User: The target is a DUF1905 domain-containing protein from Erysipelotrichales, possibly just one domain of it: MIYTFTENLYRQGNRYFIRIPFNVWETCNQKGMLPVRVTVEDTVFECKLISKGAGTYFIPVSKAVVQQLNSEVSYLFRLKSSVN

The starting binder is an antibody Fv: VH: QVQLTESGPGLVAPSQSLSITCTVSGFSLSRYNVHWVRQPPGKGLEWLVVIYRGGTANYNSALKSRLSISKDNSKSQVFLKMNSLQTDDTAMYYCARRQRNNYWGQGTTLTVSS VL: DIELTQSPATLSVTPGDSVSLSCRASQSVGDVLHWYQQKSHESPRLLIKYESILESGIPSRFSGSGSGTDFTLSINSVETEDFGMYFCQQIGIKSHTFGGGTKLEIK

A model of the two together, with the target as the first chain:
């Protein structure tokens, strides 16, 4: 399944992340460690989502990927589970 | 108002090297990525390389050994260099921006001939 | 390595016909496939992004569908301005492969 949403790229300390604006357990019917493929504009990357509990997840974004993105605007993200 | 304009030497001998320049206006290279795509006469499109706003690049793996890309943000210019030219490098060369909207230059023709 | 195979190589139609152009990937395309139109002596023009999203300013007679390995560009009631080349493109982590193209020509 592919999920789309609009969010900003956020920085906290030396880390970059994107909050997933819906409850992943409820919307995606998935729990635990979640490998995903993320698409934003002309950039594609893979990662594992960071759980904060109760279905709240964040996308970790590497510094290398940040240098591919226009950090001053909100983005439309596409999220696809790597599990078929 | 967004424009990309390619410029190059037009004609080059085999085995030589070339540089093709993409000059952009209406946006900043510090915020947007630029792609290069070529098209041999009568043939399809071939993606060559992207240079990202931060200065790193991803290359078409089949051509990576002969390509390099760089830019000068203050001059709004992107430079594509290609070594060891062969006649099958003859093509129209385009630069493009694909973020937010999809913008292409008009292209510049490179002919590799003796 | 993802290869994109477009078929047919040439499609001859009469204006008013409805047509479908095929793009098949050698393996599942992650999440991103775009469609471009190129008219003679012009730069490519984006028609469909992300498999099925119509680009702003593109007529609604164009539509895209498909997932995984099989993708289709549909043109409902071809107009004379639609003749030209059509290319699919996948967007990957490292590379952005184009298909070989389909020529849409008048019968």
């Amino acid at each position: 399944m592919i999920y789309t949403f609009t969010e900003n790229l956020y920085r906290q300390g030396n880390r970059y992340f994107i909050r997933i604006p819906f409850n992943v357990w409820e919307t995606c019917n998935q729990k635990g460690m979640l490998p995903v493929r993320v698409t934003v504009e002309d950039t594609v990357f893979e990662c594992k989502l960071i759980s904060k509990g109760a279905g709240t997840y964040f996308i970790p974004v590497s510094k290398a990927v940040v240098q591919q993105l226009n950090s001053e605007v909100s983005y439309l993200f596409r999220l696809k589970s790597s599990v078929n | 108002q967004v424009q990309l304009t390619e410029s190059g030497p037009g004609l080059v001998a085999p085995s030589q090297s070339l540089s093709i320049t993409c000059t952009v206006s209406g946006f900043s290279l510090s915020r947007y990525n630029v792609h290069w795509v070529r098209q041999p006469p009568g043939k399809g499109l071939e993606w060559l390389v992207v240079i990202y706003r931060g200065g790193t690049a991803n290359y078409n793996s089949a051509l990576k050994s002969r390509l390099s890309i760089s830019k000068d943000n203050s001059k709004s210019q992107v430079f594509l260099k290609m070594n060891s030219l062969q006649t099958d490098d003859t093509a129209m060369y385009y630069c493009a921006r694909r973020q937010r909207n999809n913008y292409w230059g008009q292209g510049t023709t490179l002919t590799v001939s003796s | 390595d993802i290869e994109l195979t477009q078929s047919p190589a040439t499609l001859s139609v009469t204006p008013g016909d409805s047509v479908s152009l095929s793009c098949r990937a050698s393996q599942s395309v992650g999440d991103v496939l775009h469609w471009y139109q190129q008219k003679s002596h012009e730069s490519p023009r984006l028609l469909i992004k992300y498999e099925s999203i119509l680009e702003s300013g593109i007529p609604s007679r164009f539509s895209g569908s498909g997932s995984g390995t099989d993708f289709t560009l549909s043109i409902n009631s071809v107009e004379t301005e639609d003749f030209g080349m059509y290319f699919c493109q996948q967007i990957g982590i490292k590379s952005h492969t184009f298909g070989g193209g389909t020529k849409l020509e008048i019968k």

Where do they meet?

Model: Every structure and binding effect here is inferred by computation, not observed. Numbering is sequential along each chain; antibody residues carry VH or VL, and unlabelled residues are the target's.

VH faces an acidic patch of E41, D42 and E72, along with the helical Q67 and Q68. VL lies over strands bearing T39, V44 and the basic R37, R78 and K80.

User: What does VH Y52→H with VL V32→D/Y50→W do?

Model: The modelled interface improves, and this mutant becomes the running best. In CDR-L1, VL V32 only rests against T39, whereas aspartate also hydrogen-bonds to it and forms salt bridges with R37 and K80. In CDR-L2, VL W50 extends the tyrosine's contact with R78 to T39 and E41. VH H52 keeps the old contact with Q68, and the salt bridge to R78 passes from VL E51 to VL D31. Better charge matching plausibly helps, though the substitutions share the credit.

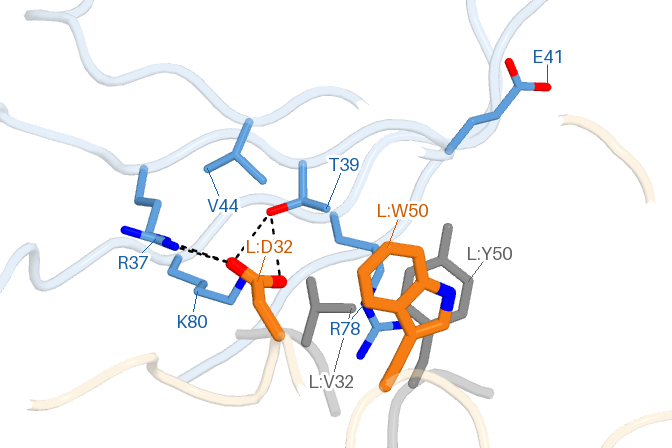
VL Y50→W and V32→D near R37, T39, R78 and K80, with old side chains gray, new ones orange and target residues blue. Throughout, dashed lines are the polar contacts of just the one model drawn; the text goes by what most predictions agree on, which may be fewer bonds.

User: What about VH T56→W with VL D31→F/I53→M?

Model: This mutant is far less likely to bind, by the model, and cannot be placed reliably on the target. Beforehand, VH T56 and VL I53 only graze Q67 and R78, respectively, while VL D31 touches I2 and pairs with R78 and K80. Removing that negative charge is a reasonable suspect, but there are no dependable new contacts to check.

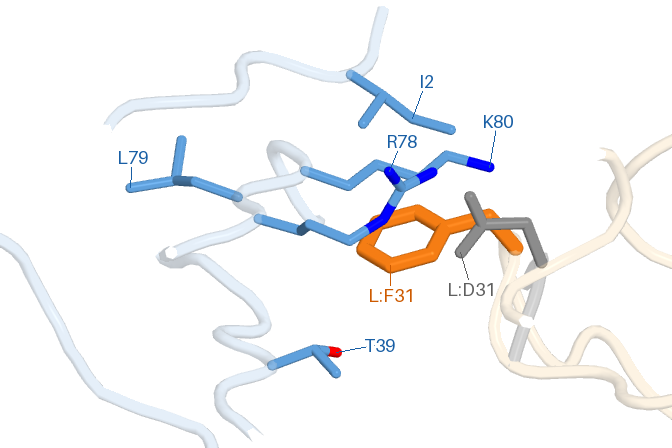
VL D31→F with I2, R78 and K80.

User: And VL G30→W alone?

Model: Predicted affinity is higher, so the tryptophan joins the running best. Glycine at this CDR-L1 position makes no lasting contact, while the indole lies against R37, K80, S81 and S82. Arginine and lysine have long aliphatic stems that suit an aromatic face. The added packing apparently outweighs losing the VH R53 contact with Q67 and the VH Q99 hydrogen bond to E41.

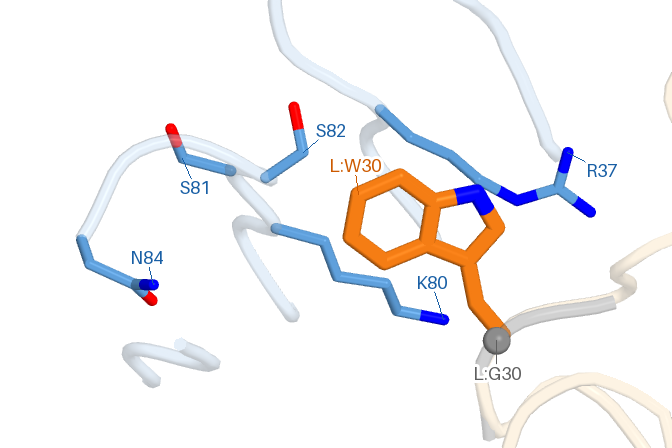
VL G30→W with R37, K80, S81 and S82.

User: How does VH G54→D/R98→H/R100→L fare?

Model: The modelled interface deteriorates sharply. In CDR-H3, VH R100 has a salt bridge with E41 and a hydrogen bond to the S74 backbone; leucine has neither and just brushes N70. VH H98 loses the arginine's faint contact with D42. In CDR-H2, VH D54 touches Q67 but lacks the glycine's backbone hydrogen bond. Together the substitutions make VH more negative near an acidic patch, which probably hurts.

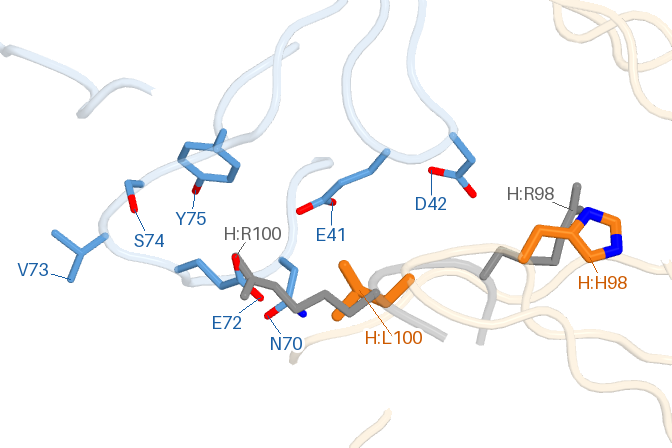
VH R100→L and R98→H with E41, D42, N70 and S74.

User: What happens with just VH R100→D?

Model: It is predicted to be deleterious. Aspartate hydrogen-bonds to N70 but gives up the links to E41 and S74. This isolates the position, and suggests that a short acid is a poor replacement for a long, basic side chain beside E41.

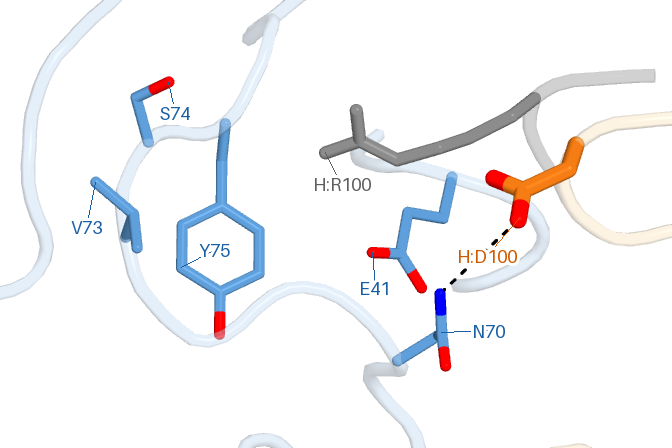
VH R100→D with E41, N70 and S74.

User: And VH Q99→K with VL W30→H/I93→F?

Model: Predicted affinity is much lower. VH K99 gains a salt bridge with E41 and reaches N70 and E72, but leaves the glutamine's contact with D42. VL H30 holds R37 and K80 without reaching S81 or S82, and in CDR-L3, VL F93 loses the isoleucine's packing on V44 and E46. The binder also shifts, breaking the bonds from VH R31 to E72 and VH N33 to D42. One new ion pair does not seem to repay so much disruption.

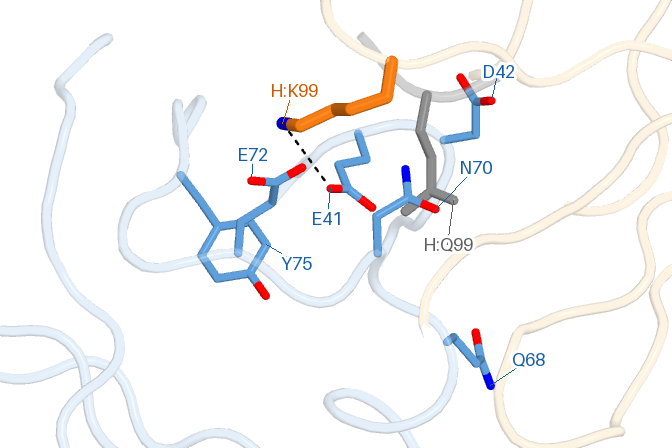
VH Q99→K with E41, D42, N70 and E72.

User: What does VH G55→Y do?

Model: It is predicted to be neutral, and the running best stays as it is. Glycine hardly reaches Q67, and tyrosine finds no stable partner, while nearby VH R53 loses some packing. The ring presumably has no target surface to cover here.

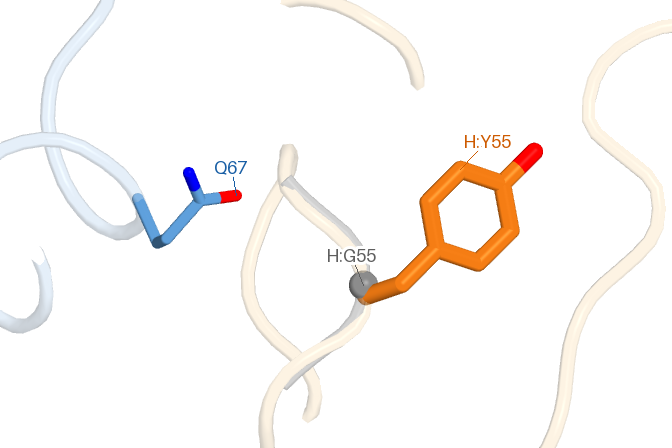
VH G55→Y with Q67.

User: How about VH R53→V with VL G92→D?

Model: Predicted affinity is about the same, so neither is kept. VH R53 hydrogen-bonds to the V66 and L69 backbones and lies along Q68, L69 and N70. Valine keeps the packing on Q68 and L69 and makes a backbone hydrogen bond with Q67. VL D92 turns a glancing contact with R37 into a salt bridge, while VH R100 trades its salt bridge with E41 for a hydrogen bond from its backbone. Gains and losses may cancel.

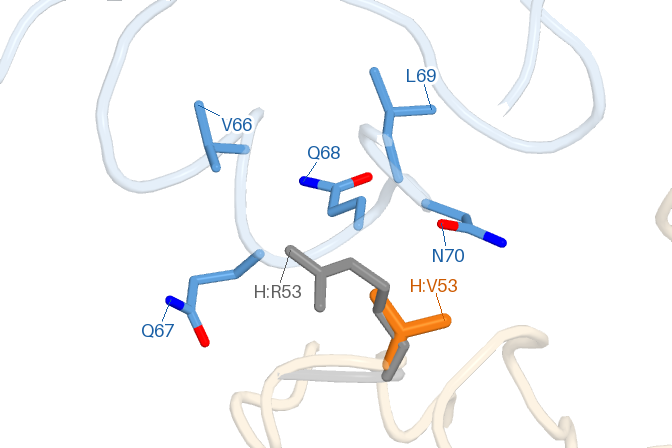
VH R53→V with V66, Q67, Q68, L69 and N70.

User: And VH R100→S with VL V29→D?

Model: By the model, this mutant is much less likely to bind. VH S100 hydrogen-bonds to E72 instead of engaging E41 and S74. The backbone of VL D29 bonds to R37, which valine scarcely meets. Elsewhere, VH N33 and VH H35 both let go of D42, and VH R31 leaves E72 for S71. The result fits a need for arginine at VH 100, although the VL substitution may contribute.

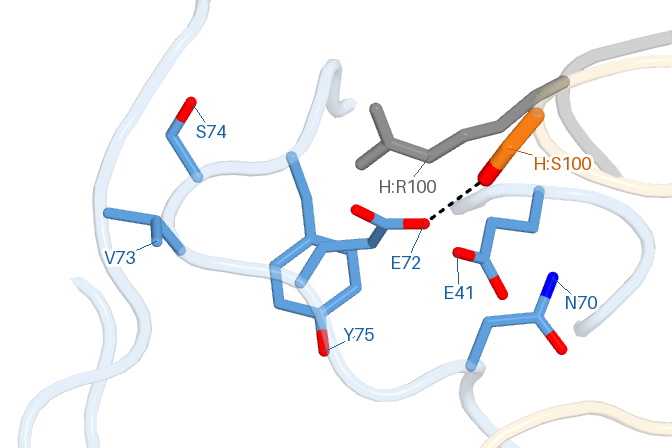
VH R100→S with E41, E72 and S74.

User: What about VH R53→L with VL I91→V?

Model: The pair is predicted to be beneficial and enters the running best. VH L53 gives up the arginine's hydrogen bonds but packs along Q67, Q68, L69 and N70. VL V91 retains the isoleucine's backbone bond to R37 and its contacts with D42 and V44, while VL H96 now meets D42. A closer fit may explain the gain, though neither substitution is tested alone. VH R100 again swaps its E41 salt bridge for a backbone hydrogen bond, so that ion pair cannot be the arginine's whole value.

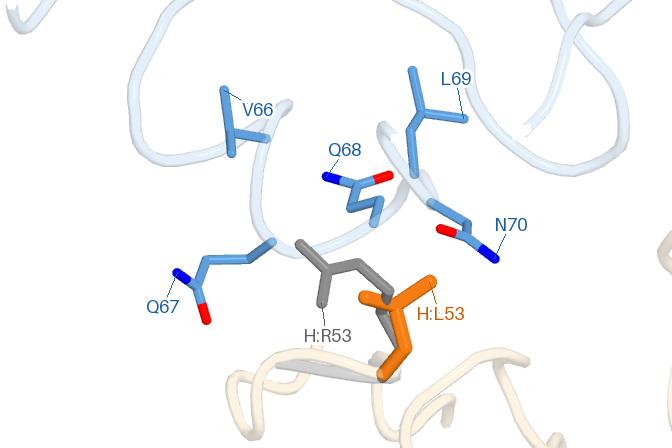
VH R53→L with Q67, Q68, L69 and N70.

User: What does VL W50→Y/H96→L do?

Model: The modelled interface deteriorates badly. VL Y50 keeps the tryptophan's contacts with T39 and R78, and adds packing and a hydrogen bond at E41. VL L96, however, loses the histidine's contact with D42. VL V91 also leaves D42, and VL W30 slips off S81 and S82. The contacts point more toward the leucine than the tyrosine.

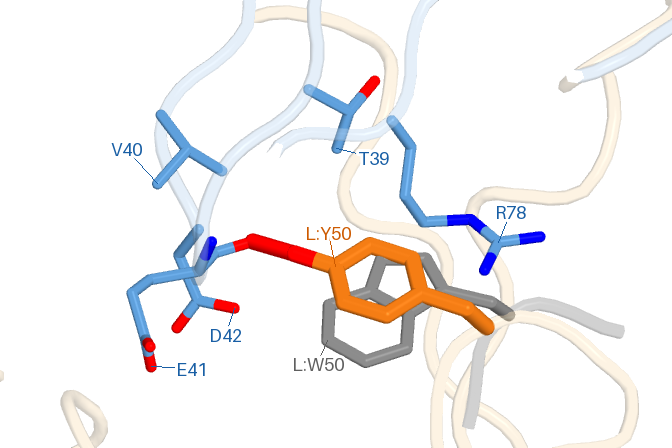
VL W50→Y with T39, E41 and R78.

User: And VL W30→F/W50→Y/H96→F?

Model: The modelled interface is essentially unchanged, and the running best stands. VL F30 keeps R37, K80 and S82, missing only S81. VL Y50 again holds T39 and R78 and bonds to the E41 backbone, and VL F96 preserves the contact with D42. Since the tyrosine is tolerated here, the previous loss more likely comes from VL L96, suggesting that position favors a flat ring.

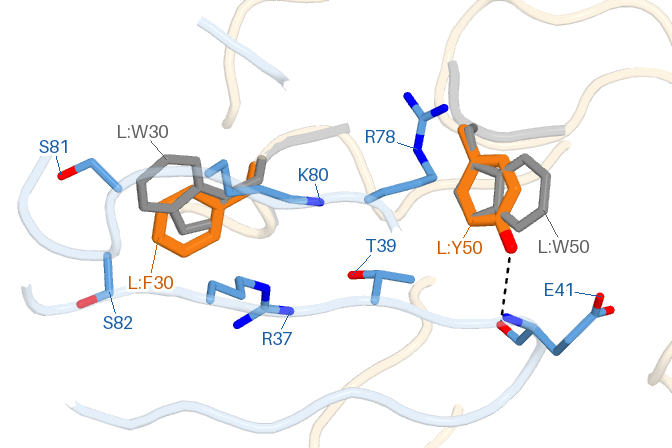
VL W30→F and W50→Y with R37, T39, E41, R78 and K80.

User: How does VH R31→T/G54→D fare?

Model: Predicted affinity is lower. In CDR-H1, VH T31 touches N70 in place of the arginine's salt bridge with E72. VH D54 hydrogen-bonds to Q67, but the glycine's backbone pairing disappears, as does packing on Q67 by VH L53 and VH T56. Either substitution could be responsible.

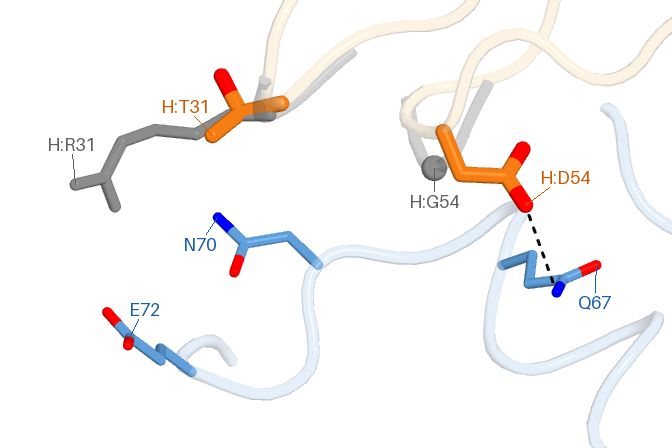
VH G54→D and R31→T with Q67, N70 and E72.

User: What about VH N33→Q/L53→I with VL V91→G?

Model: The combination is predicted to be strongly deleterious. The longer VH Q33 still bonds to the Q68 backbone but switches from D42 to T43. VH I53 gains a backbone bond with Q67 yet packs only on L69 and N70. VL G91 loses the valine's bond to R37 and its packing on D42 and V44, and VL H96 leaves D42 too. A new salt bridge from VH R98 to D42 apparently cannot make up for the looser fit.

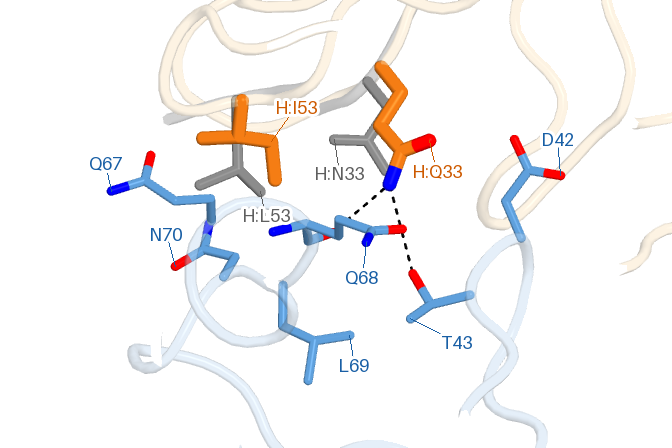
VH L53→I and N33→Q with D42, T43, Q68, L69 and N70.

User: And VL D32→W alone?

Model: Predicted affinity is far lower. Tryptophan packs against R37, T39, V44 and F45, but sacrifices the aspartate's salt bridges with R37 and K80 and its hydrogen bond to T39. Neighboring VL W30 also loses K80, S81 and S82. This spot appears to favor a compact acid over a bulky ring.

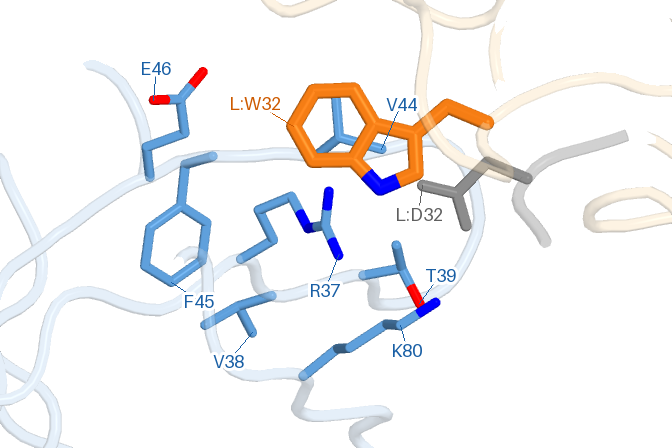
VL D32→W with R37, T39, V44, F45 and K80.

User: Which design comes out best overall?

Model: The one carrying VH Y52→H/R53→L and VL G30→W/V32→D/Y50→W/I91→V. Its interface is confidently modelled, and it is predicted to bind far better than the starting antibody.

Its sequence is: VH: QVQLTESGPGLVAPSQSLSITCTVSGFSLSRYNVHWVRQPPGKGLEWLVVIHLGGTANYNSALKSRLSISKDNSKSQVFLKMNSLQTDDTAMYYCARRQRNNYWGQGTTLTVSS VL: DIELTQSPATLSVTPGDSVSLSCRASQSVWDDLHWYQQKSHESPRLLIKWESILESGIPSRFSGSGSGTDFTLSINSVETEDFGMYFCQQVGIKSHTFGGGTKLEIK

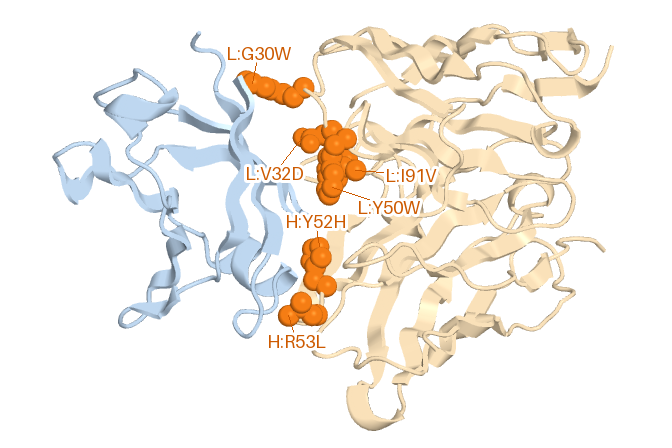
The whole final complex, with the target pale blue, the binder pale orange and side chains that differ from the start as orange spheres.

User: So what does this target want from a binder?

Model: The predictions favor matching each charged patch and packing around it. Facing R37, R78 and K80, they favor aspartate at VL 32 and probably VL 31, flanked by aromatics: tryptophan or perhaps phenylalanine at VL 30, and tryptophan or tyrosine at VL 50.

On the acidic side, they favor arginine at VH 100 and probably VH 31. D42 is best surrounded by hydrogen bonds from VH N33 and VH H35, with VH Q99, VL V91 and a ring at VL 96 packed against it. VL I93 covers V44 and E46, while VH L53 and VH G54 fit the stretch from Q67 to N70. Much of this rests on combined substitutions; the evidence is most direct at VL 30, VL 32 and VH 100.

The predictions argue against replacing VH R100, putting bulk in place of VL D32, or disturbing the contacts around D42. They also cast doubt on aspartate at VH 54, and show no gain from a ring at VH 55, where it finds nothing to pack against.